# Substitutions in a minibinder for a type I restriction-modification M subunit

The binder covers a largely helical surface of leucines and phenylalanines, bordered by charged side chains and a loop with exposed backbone. This surface belongs to a bacterial type I restriction-modification system subunit M N-terminal domain-containing protein. All structures and binding effects described here come from computation, not experiment.

Target sequence: MSSLSREVQRNRLHRTIWEVANELRGAVDGWDFKSYVLGMLFYRFISENLASFIEKNESEDFSYANLTDEQAEPIRDMMVDEKGFFILPSQLFENVRARAPQDENLNETLEKVFQSIEGSSVGHASEDDLKGLFNELDVNSPRLGNTVECRNEKLRRLTQLAT

Starting binder, with 71 residues and three helices: MIIKKKKNKEEELLEILLMFLLKKFFKDEEVFEFVFEVFKNSKPSKESKMLKLAYKLMDEDEKKELKELLQ

Predicted structure:
Amino acid sequence: MSSLSREVQRNRLHRTIWEVANELRGAVDGWDFKSYVLGMLFYRFISENLASFIEKNESEDFSYANLTDEQAEPIRDMMVDEKGFFILPSQLFENVRARAPQDENLNETLEKVFQSIEGSSVGHASEDDLKGLFNELDVNSPRLGNTVECRNEKLRRLTQLAT
Amino acid sequence: MIIKKKKNKEEELLEILLMFLLKKFFKDEEVFEFVFEVFKNSKPSKESKMLKLAYKLMDEDEKKELKELLQ
């Protein structure tokens, strides 16, 4: 029962990675391909790291991802001082991934997320560390596709990497 | 970008970061080997800021894993 579900999920993940690799290799050179995967997994990493930091001394029922952005805003400056950056709940990888299948403008969503993360450090000690952090992850690149929808389909697949 | 040459230290560290993230999120060895095969001939990234921030964010177990990849 559980082991069957895990095997099905693993096979689905293998298929997703294979499809992304094949589509991107045909559309972009190896430089862009590595950068898209690295950037997306990095975005996931810092999202989960920030959420875990906020949650570490809270009750098990508390979830940063379930706050509204207005509820999160008061801790922004403290988090930038502590972690070097800030991500609003609506912009966490988990929440962007969850809405990606229905986001007709995923490229714009991700662009705003990356700009927001980079911009969160302006005026703080970490400003130079964050400037240009996502430069090689160009979500609007024609190399992803000739139409907005074609590019967004590839971006959706990238958000679905790994469970 | 010019002539293919020896990787500099920064490029090596970025490949280590990529391997770390792949291992972190692709825990199944078969999935890891498949993803590694796809990336093994890719050119280095110039995303050293990602490594710097990622390392700052790592806990002690994650830093230990990263150091093992440096071996």

## F34->E and M50->Q

Computed binding goes up when the starting design takes F34->E and M50->Q. In helix 2, binder position 34 trades contact with target I17 and W18 for a salt bridge to target R25. In helix 3, methionine lies against target L38, G39, F42, L133 and F134; glutamine keeps the F42 contact and hydrogen bonds to the L133 backbone. Either polar interaction may outweigh the lost packing. Both substitutions are carried forward.

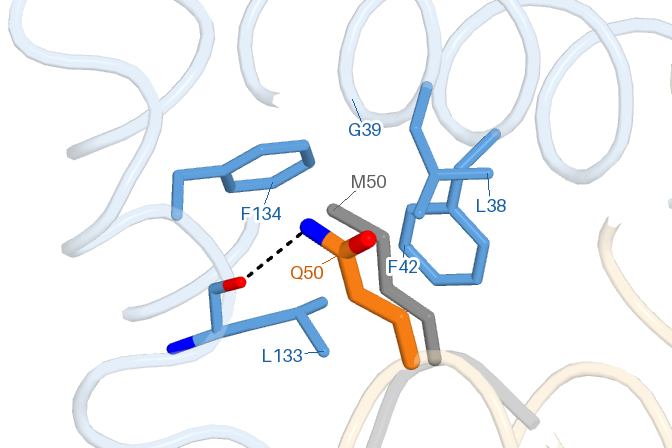
M50->Q beside target L38, F42 and L133, with the old side chain gray, the new one orange and target residues blue. Only one of the repeated predictions is pictured each time, with dashes for its possible hydrogen bonds; the text follows the consensus of the predictions, so the two can differ.

## F25->L and L57->H

The mutant with F25->L and L57->H is a poorer predicted binder than the best design so far. Leucine in helix 1 still meets target L41 and R44 but misses F45. Histidine in helix 3 hydrogen bonds to target K83 while leaving F45 and I46. Uncovering target F45 plausibly costs more than that bond returns, and neither substitution is kept.

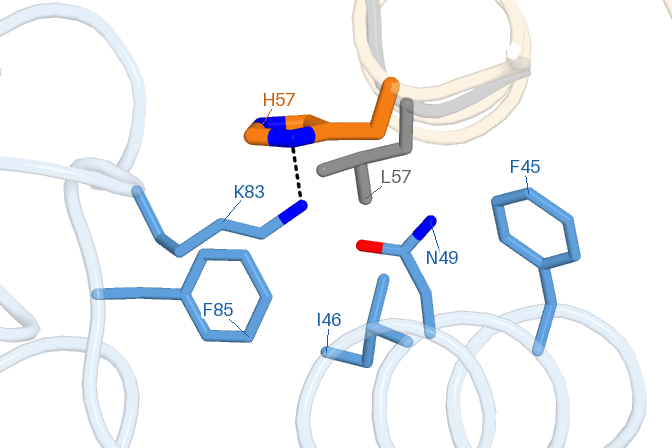
L57->H among target F45, N49, K83 and F85.

## V38->L and A54->W

Predicted affinity decreases with V38->L and A54->W. Binder position 38, in helix 2, shifts from target L24 to I17. Tryptophan touches target F42 and F45 as alanine does, but binder L21 loses both, suggesting that the bulky ring crowds its neighbours. The pair is dropped.

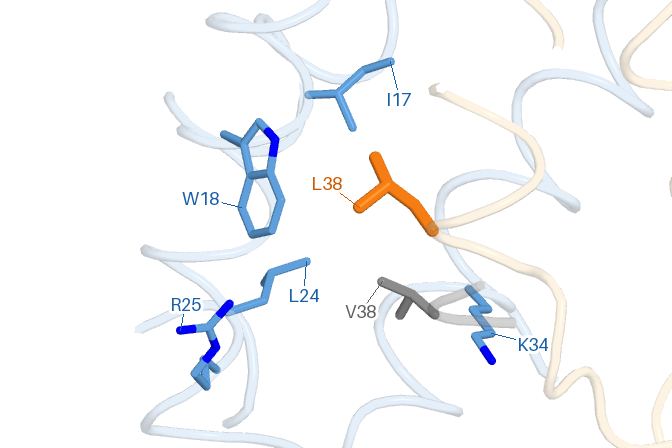
V38->L near target I17 and L24.

## E15->D and K43->P

Together, E15->D and K43->P are predicted to boost binding. Neither old side chain has a steady partner in the best design so far. The shorter acid in helix 1 forms a salt bridge with target K34, while the proline rests on target W31 and makes a backbone hydrogen bond to K34. Proline may also stiffen its loop. Both are adopted.

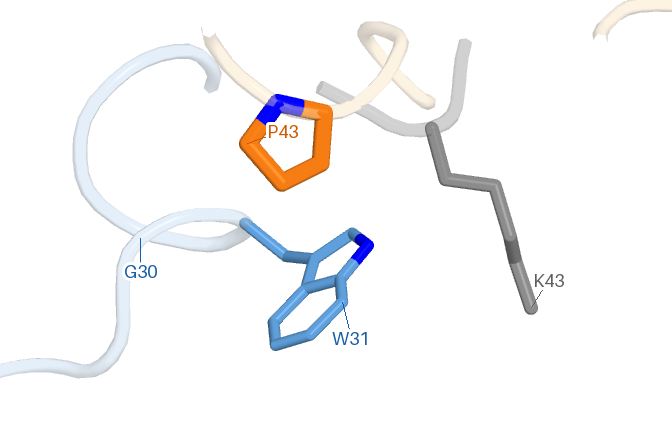
K43->P beside target G30 and W31.

## F25->S and F26->I

With F25->S and F26->I, computed binding goes down. Binder F25 spreads across target L41, R44, F45 and E48, whereas serine offers backbone hydrogen bonds to target R44 and T163. In the adjoining loop, isoleucine loses target L161 and only grazes A162. Hydrogen bonds seem a poor exchange for aromatic packing here, and the mutant is set aside.

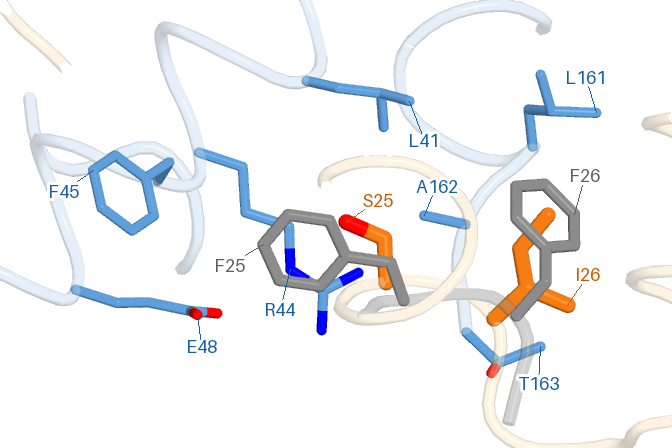
F25->S and F26->I with target R44, F45, L161 and A162.

## L17->S, F26->Y and K49->Q

Combining L17->S, F26->Y and K49->Q gives a better predicted binder. Serine in helix 1 gives up target L38, and tyrosine only brushes target V37, L41 and L161. In helix 3, lysine hydrogen bonds to the backbone of target D128 and K131; glutamine bonds to that of D129 and K131 and also leans on L133. A closer fit to this loop could explain the gain, though no substitution is tested alone. All three go forward.

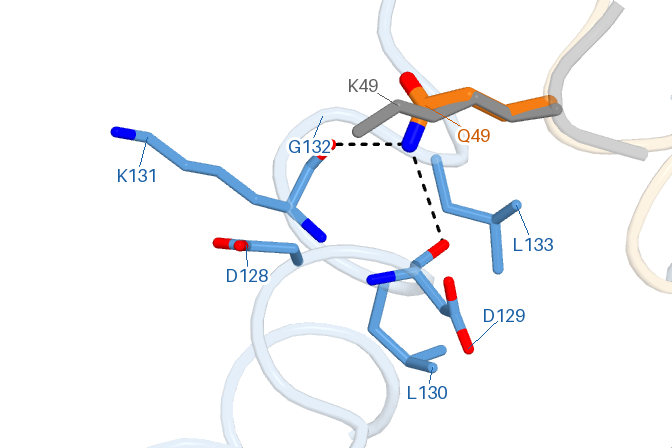
K49->Q along the target stretch from D128 to L133.

## V31->L and F39->V

Predicted affinity decreases sharply with V31->L and F39->V, both in helix 2. Leucine reaches target L13, H14 and I17, where valine scarcely meets I17. Shrinking binder F39 preserves contact with target K34 but forfeits target L38, which binder P44 and L51 also lose. Exposing that leucine is a likely cost, and the pair is rejected.

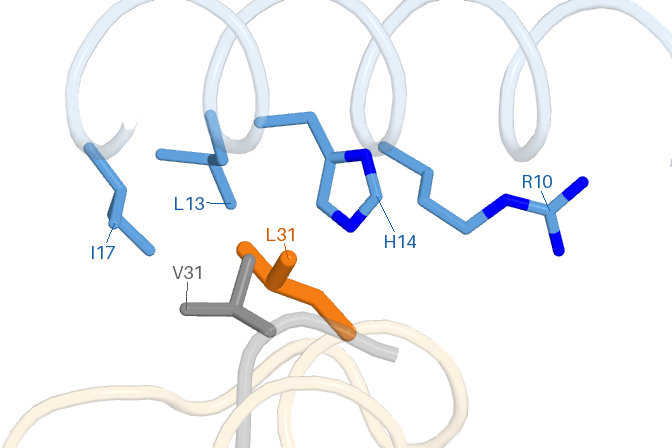
V31->L facing target R10, L13, H14 and I17.

## S17->L and A54->G

S17->L with A54->G is predicted to diminish binding greatly. The restored leucine regains target L38, but binder P44 loses it. Without alanine's methyl group, binder position 54 hardly reaches target F42 and F45, and glycine may also loosen helix 3. Neither is retained.

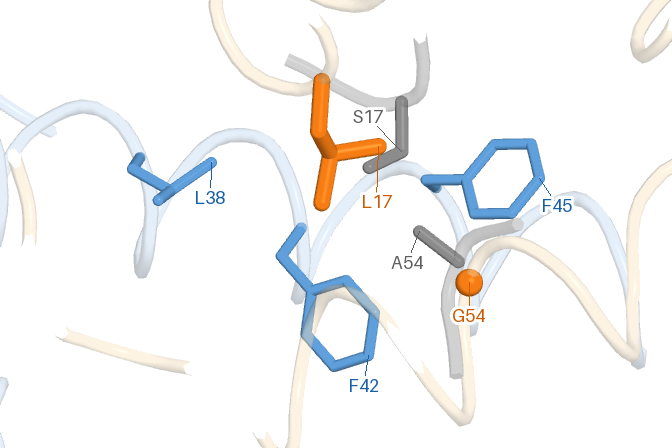
A54->G and S17->L with target L38, F42 and F45.

## L18->F and D28->V

The L18->F and D28->V mutant is a much poorer predicted binder. In helix 1, phenylalanine presses on target K34 and L38, where leucine only skims L38. Binder V38 and P44 lose their respective holds on those residues, so the ring may displace them. Binder loop position 28 has no stable contact either way. Both are discarded.

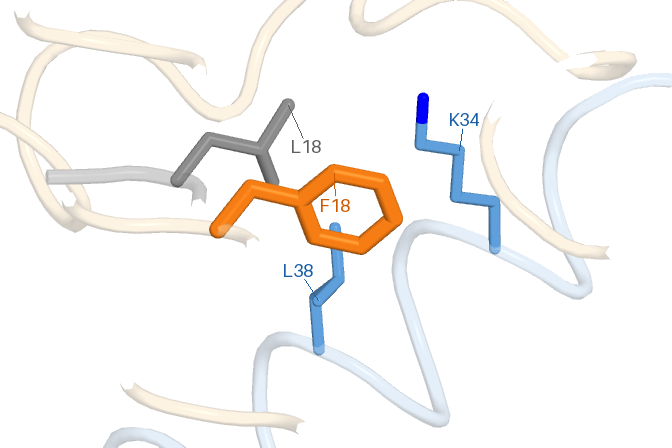
L18->F beside target K34 and L38.

## L53->Q and L57->I

Computed binding is essentially unchanged by L53->Q and L57->I in helix 3. Glutamine keeps target F42 but loses L133, while isoleucine keeps target F45 and swaps F85 for N49. Continued cover of F42 and F45 may explain the tolerance. The best design so far keeps its leucines.

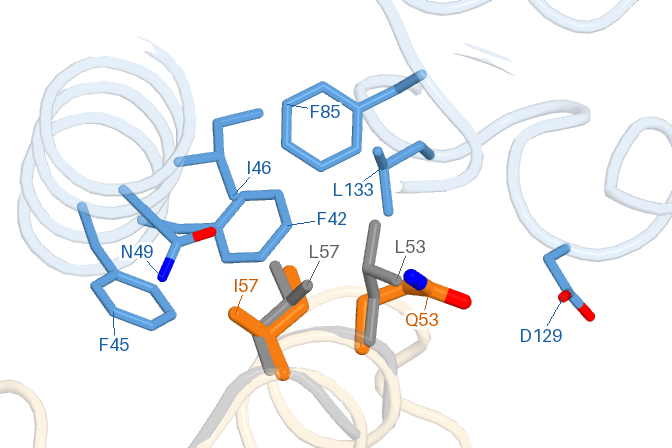
L57->I and L53->Q with target F42, F45, N49 and L133.

## K24->S and E30->L

Introducing K24->S and E30->L decreases predicted affinity. Lysine in helix 1 lies along target F45; serine instead hydrogen bonds to target R44, and binder F25 slips off both. Leucine in helix 2 merely moves a faint contact from target H14 to R10. Lost cover of target F45 again seems relevant, and the mutant is dropped.

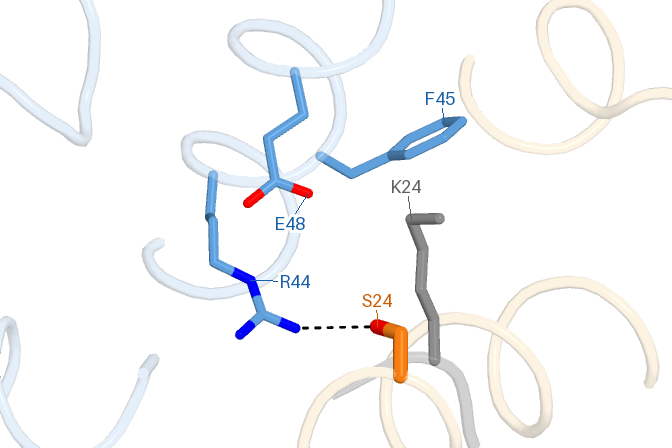
K24->S near target R44, F45 and E48.

## Q49->K and Q50->Y

Computed binding goes down for Q49->K plus Q50->Y. Lysine moves a hydrogen bond from the backbone of target D129 to that of D128. Tyrosine adds contacts with target L38, G39 and F134 but lacks glutamine's bond to the L133 backbone. Well-placed hydrogen bonds may matter more than bulk here. Both glutamines stay.

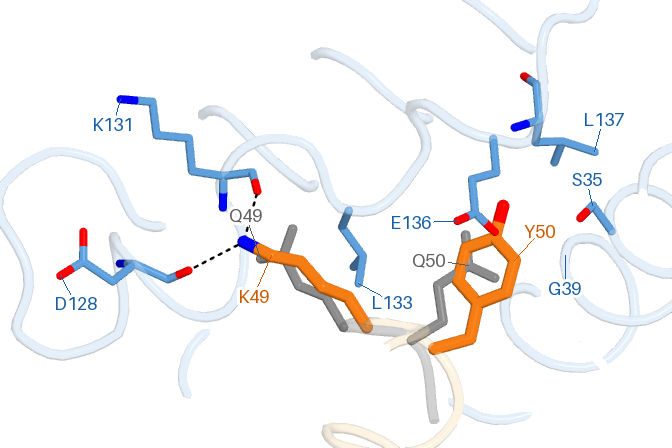
Q50->Y and Q49->K with target G39, D128, K131 and L133.

## S17->L, V38->K and F39->V

A far poorer predicted binder results from S17->L, V38->K and F39->V. Leucine recovers target L38, but binder positions 39, 44 and 51 all lose it. Binder position 38 leaves target K34 for A21 and F33, and its new positive charge may be repelled by nearby target R25. Both mutants containing F39->V fare badly, which points to that ring without isolating it. None is kept.

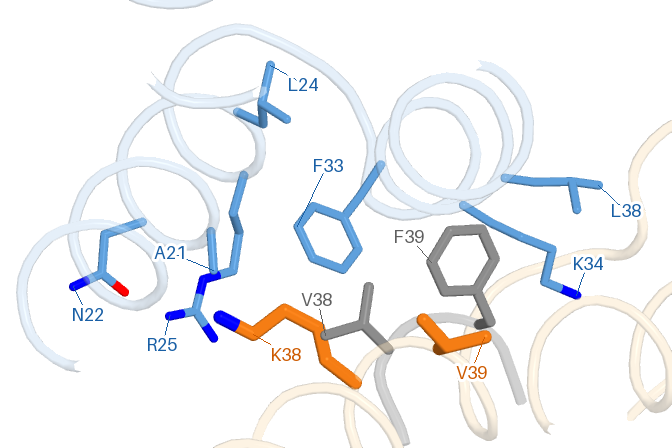
V38->K and F39->V among target R25, F33, K34 and L38.

## L22->M and K56->I

With L22->M and K56->I, predicted affinity decreases steeply. Methionine in helix 1, like leucine, makes only glancing contact with target L41. Isoleucine in helix 3 removes the salt bridge to target D129 and finds no replacement, probably the larger cost. The pair is not adopted.

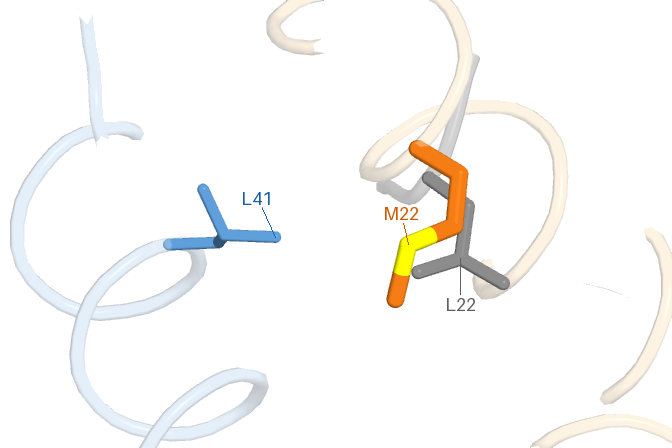
L22->M next to target L41.

## S42->W and Q50->L

S42->W and Q50->L are together predicted to diminish binding. Binder loop position 42 moves from target K34 to G30 and F33. Leucine retains target F42 but neither touches nor hydrogen bonds to L133, again suggesting a role for glutamine's amide. Neither goes forward.

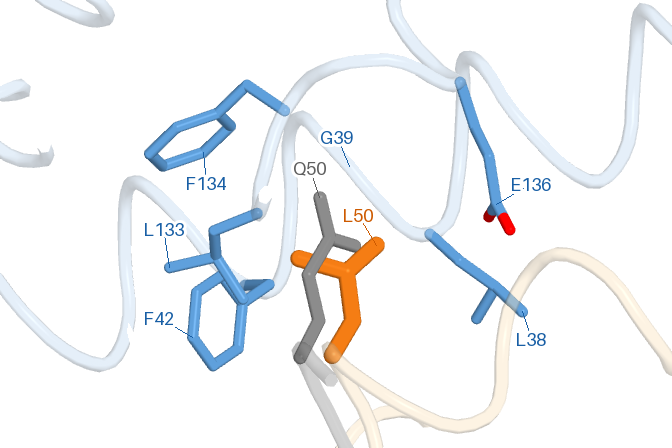
Q50->L near target F42, L133 and F134.

## F20->V and L57->F

F20->V paired with L57->F makes a poorer predicted binder. Valine in helix 1 loses the old ring's contact with target F45. The new phenylalanine adds target N49 and K83 to leucine's contacts with F45 and F85, apparently without compensating. This mutant is also set aside.

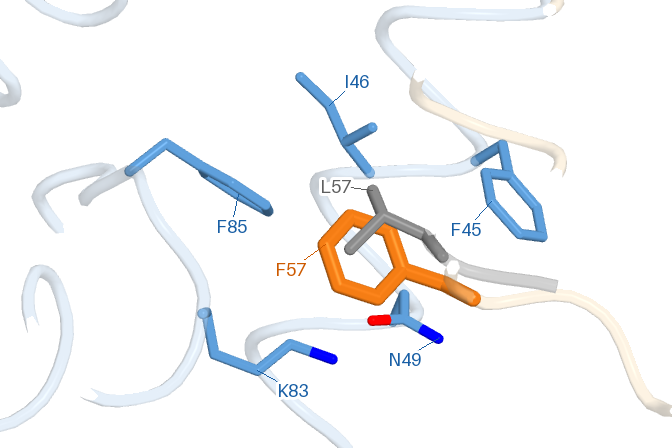
L57->F among target F45, N49, K83 and F85.

## The resulting design

The best design overall carries E15->D, L17->S, F26->Y, F34->E, K43->P, K49->Q and M50->Q. It is a far better predicted binder than the start, with a confidently modelled interface.

Final sequence: MIIKKKKNKEEELLDISLMFLLKKFYKDEEVFEEVFEVFKNSPPSKESQQLKLAYKLMDEDEKKELKELLQ

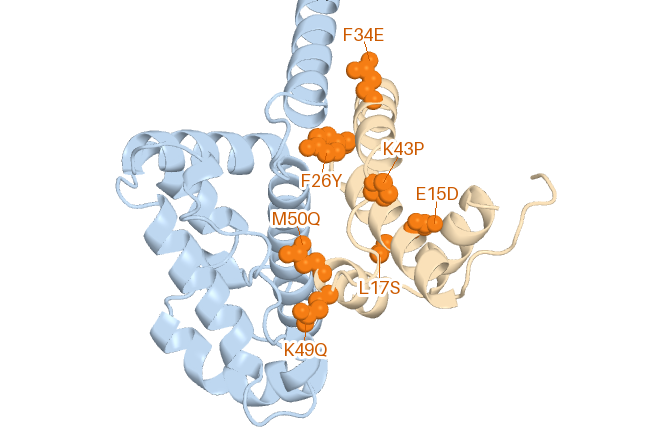
The whole final complex, with the target pale blue, the binder pale orange and side chains that differ from the start as orange spheres.

## What this target wants from a binder

Because substitutions come in groups, individual roles are inferences. The predictions favor nonpolar cover of target F42 and F45, supplied by binder F20, L21, F25, the hydrocarbon stem of K24, and L53, A54 and L57. Alanine appears to suit position 54, while 53 and 57 tolerate some change. Binder F39, P44 and L51 cover target L38, and binder V38 and S42 rest against target K34.

Along target D129 to L133, the predictions favor polar partners: binder Q49 and Q50 for hydrogen bonds to the backbone, and binder K56 for a salt bridge.

They disfavor shrinking the binder's rings at 20, 25 and 39, glycine or tryptophan at 54, and hydrophobic replacements at 50 or 56. Extra bulk at 18 and positive charge near target R25 also look unfavorable, despite the new contacts they bring.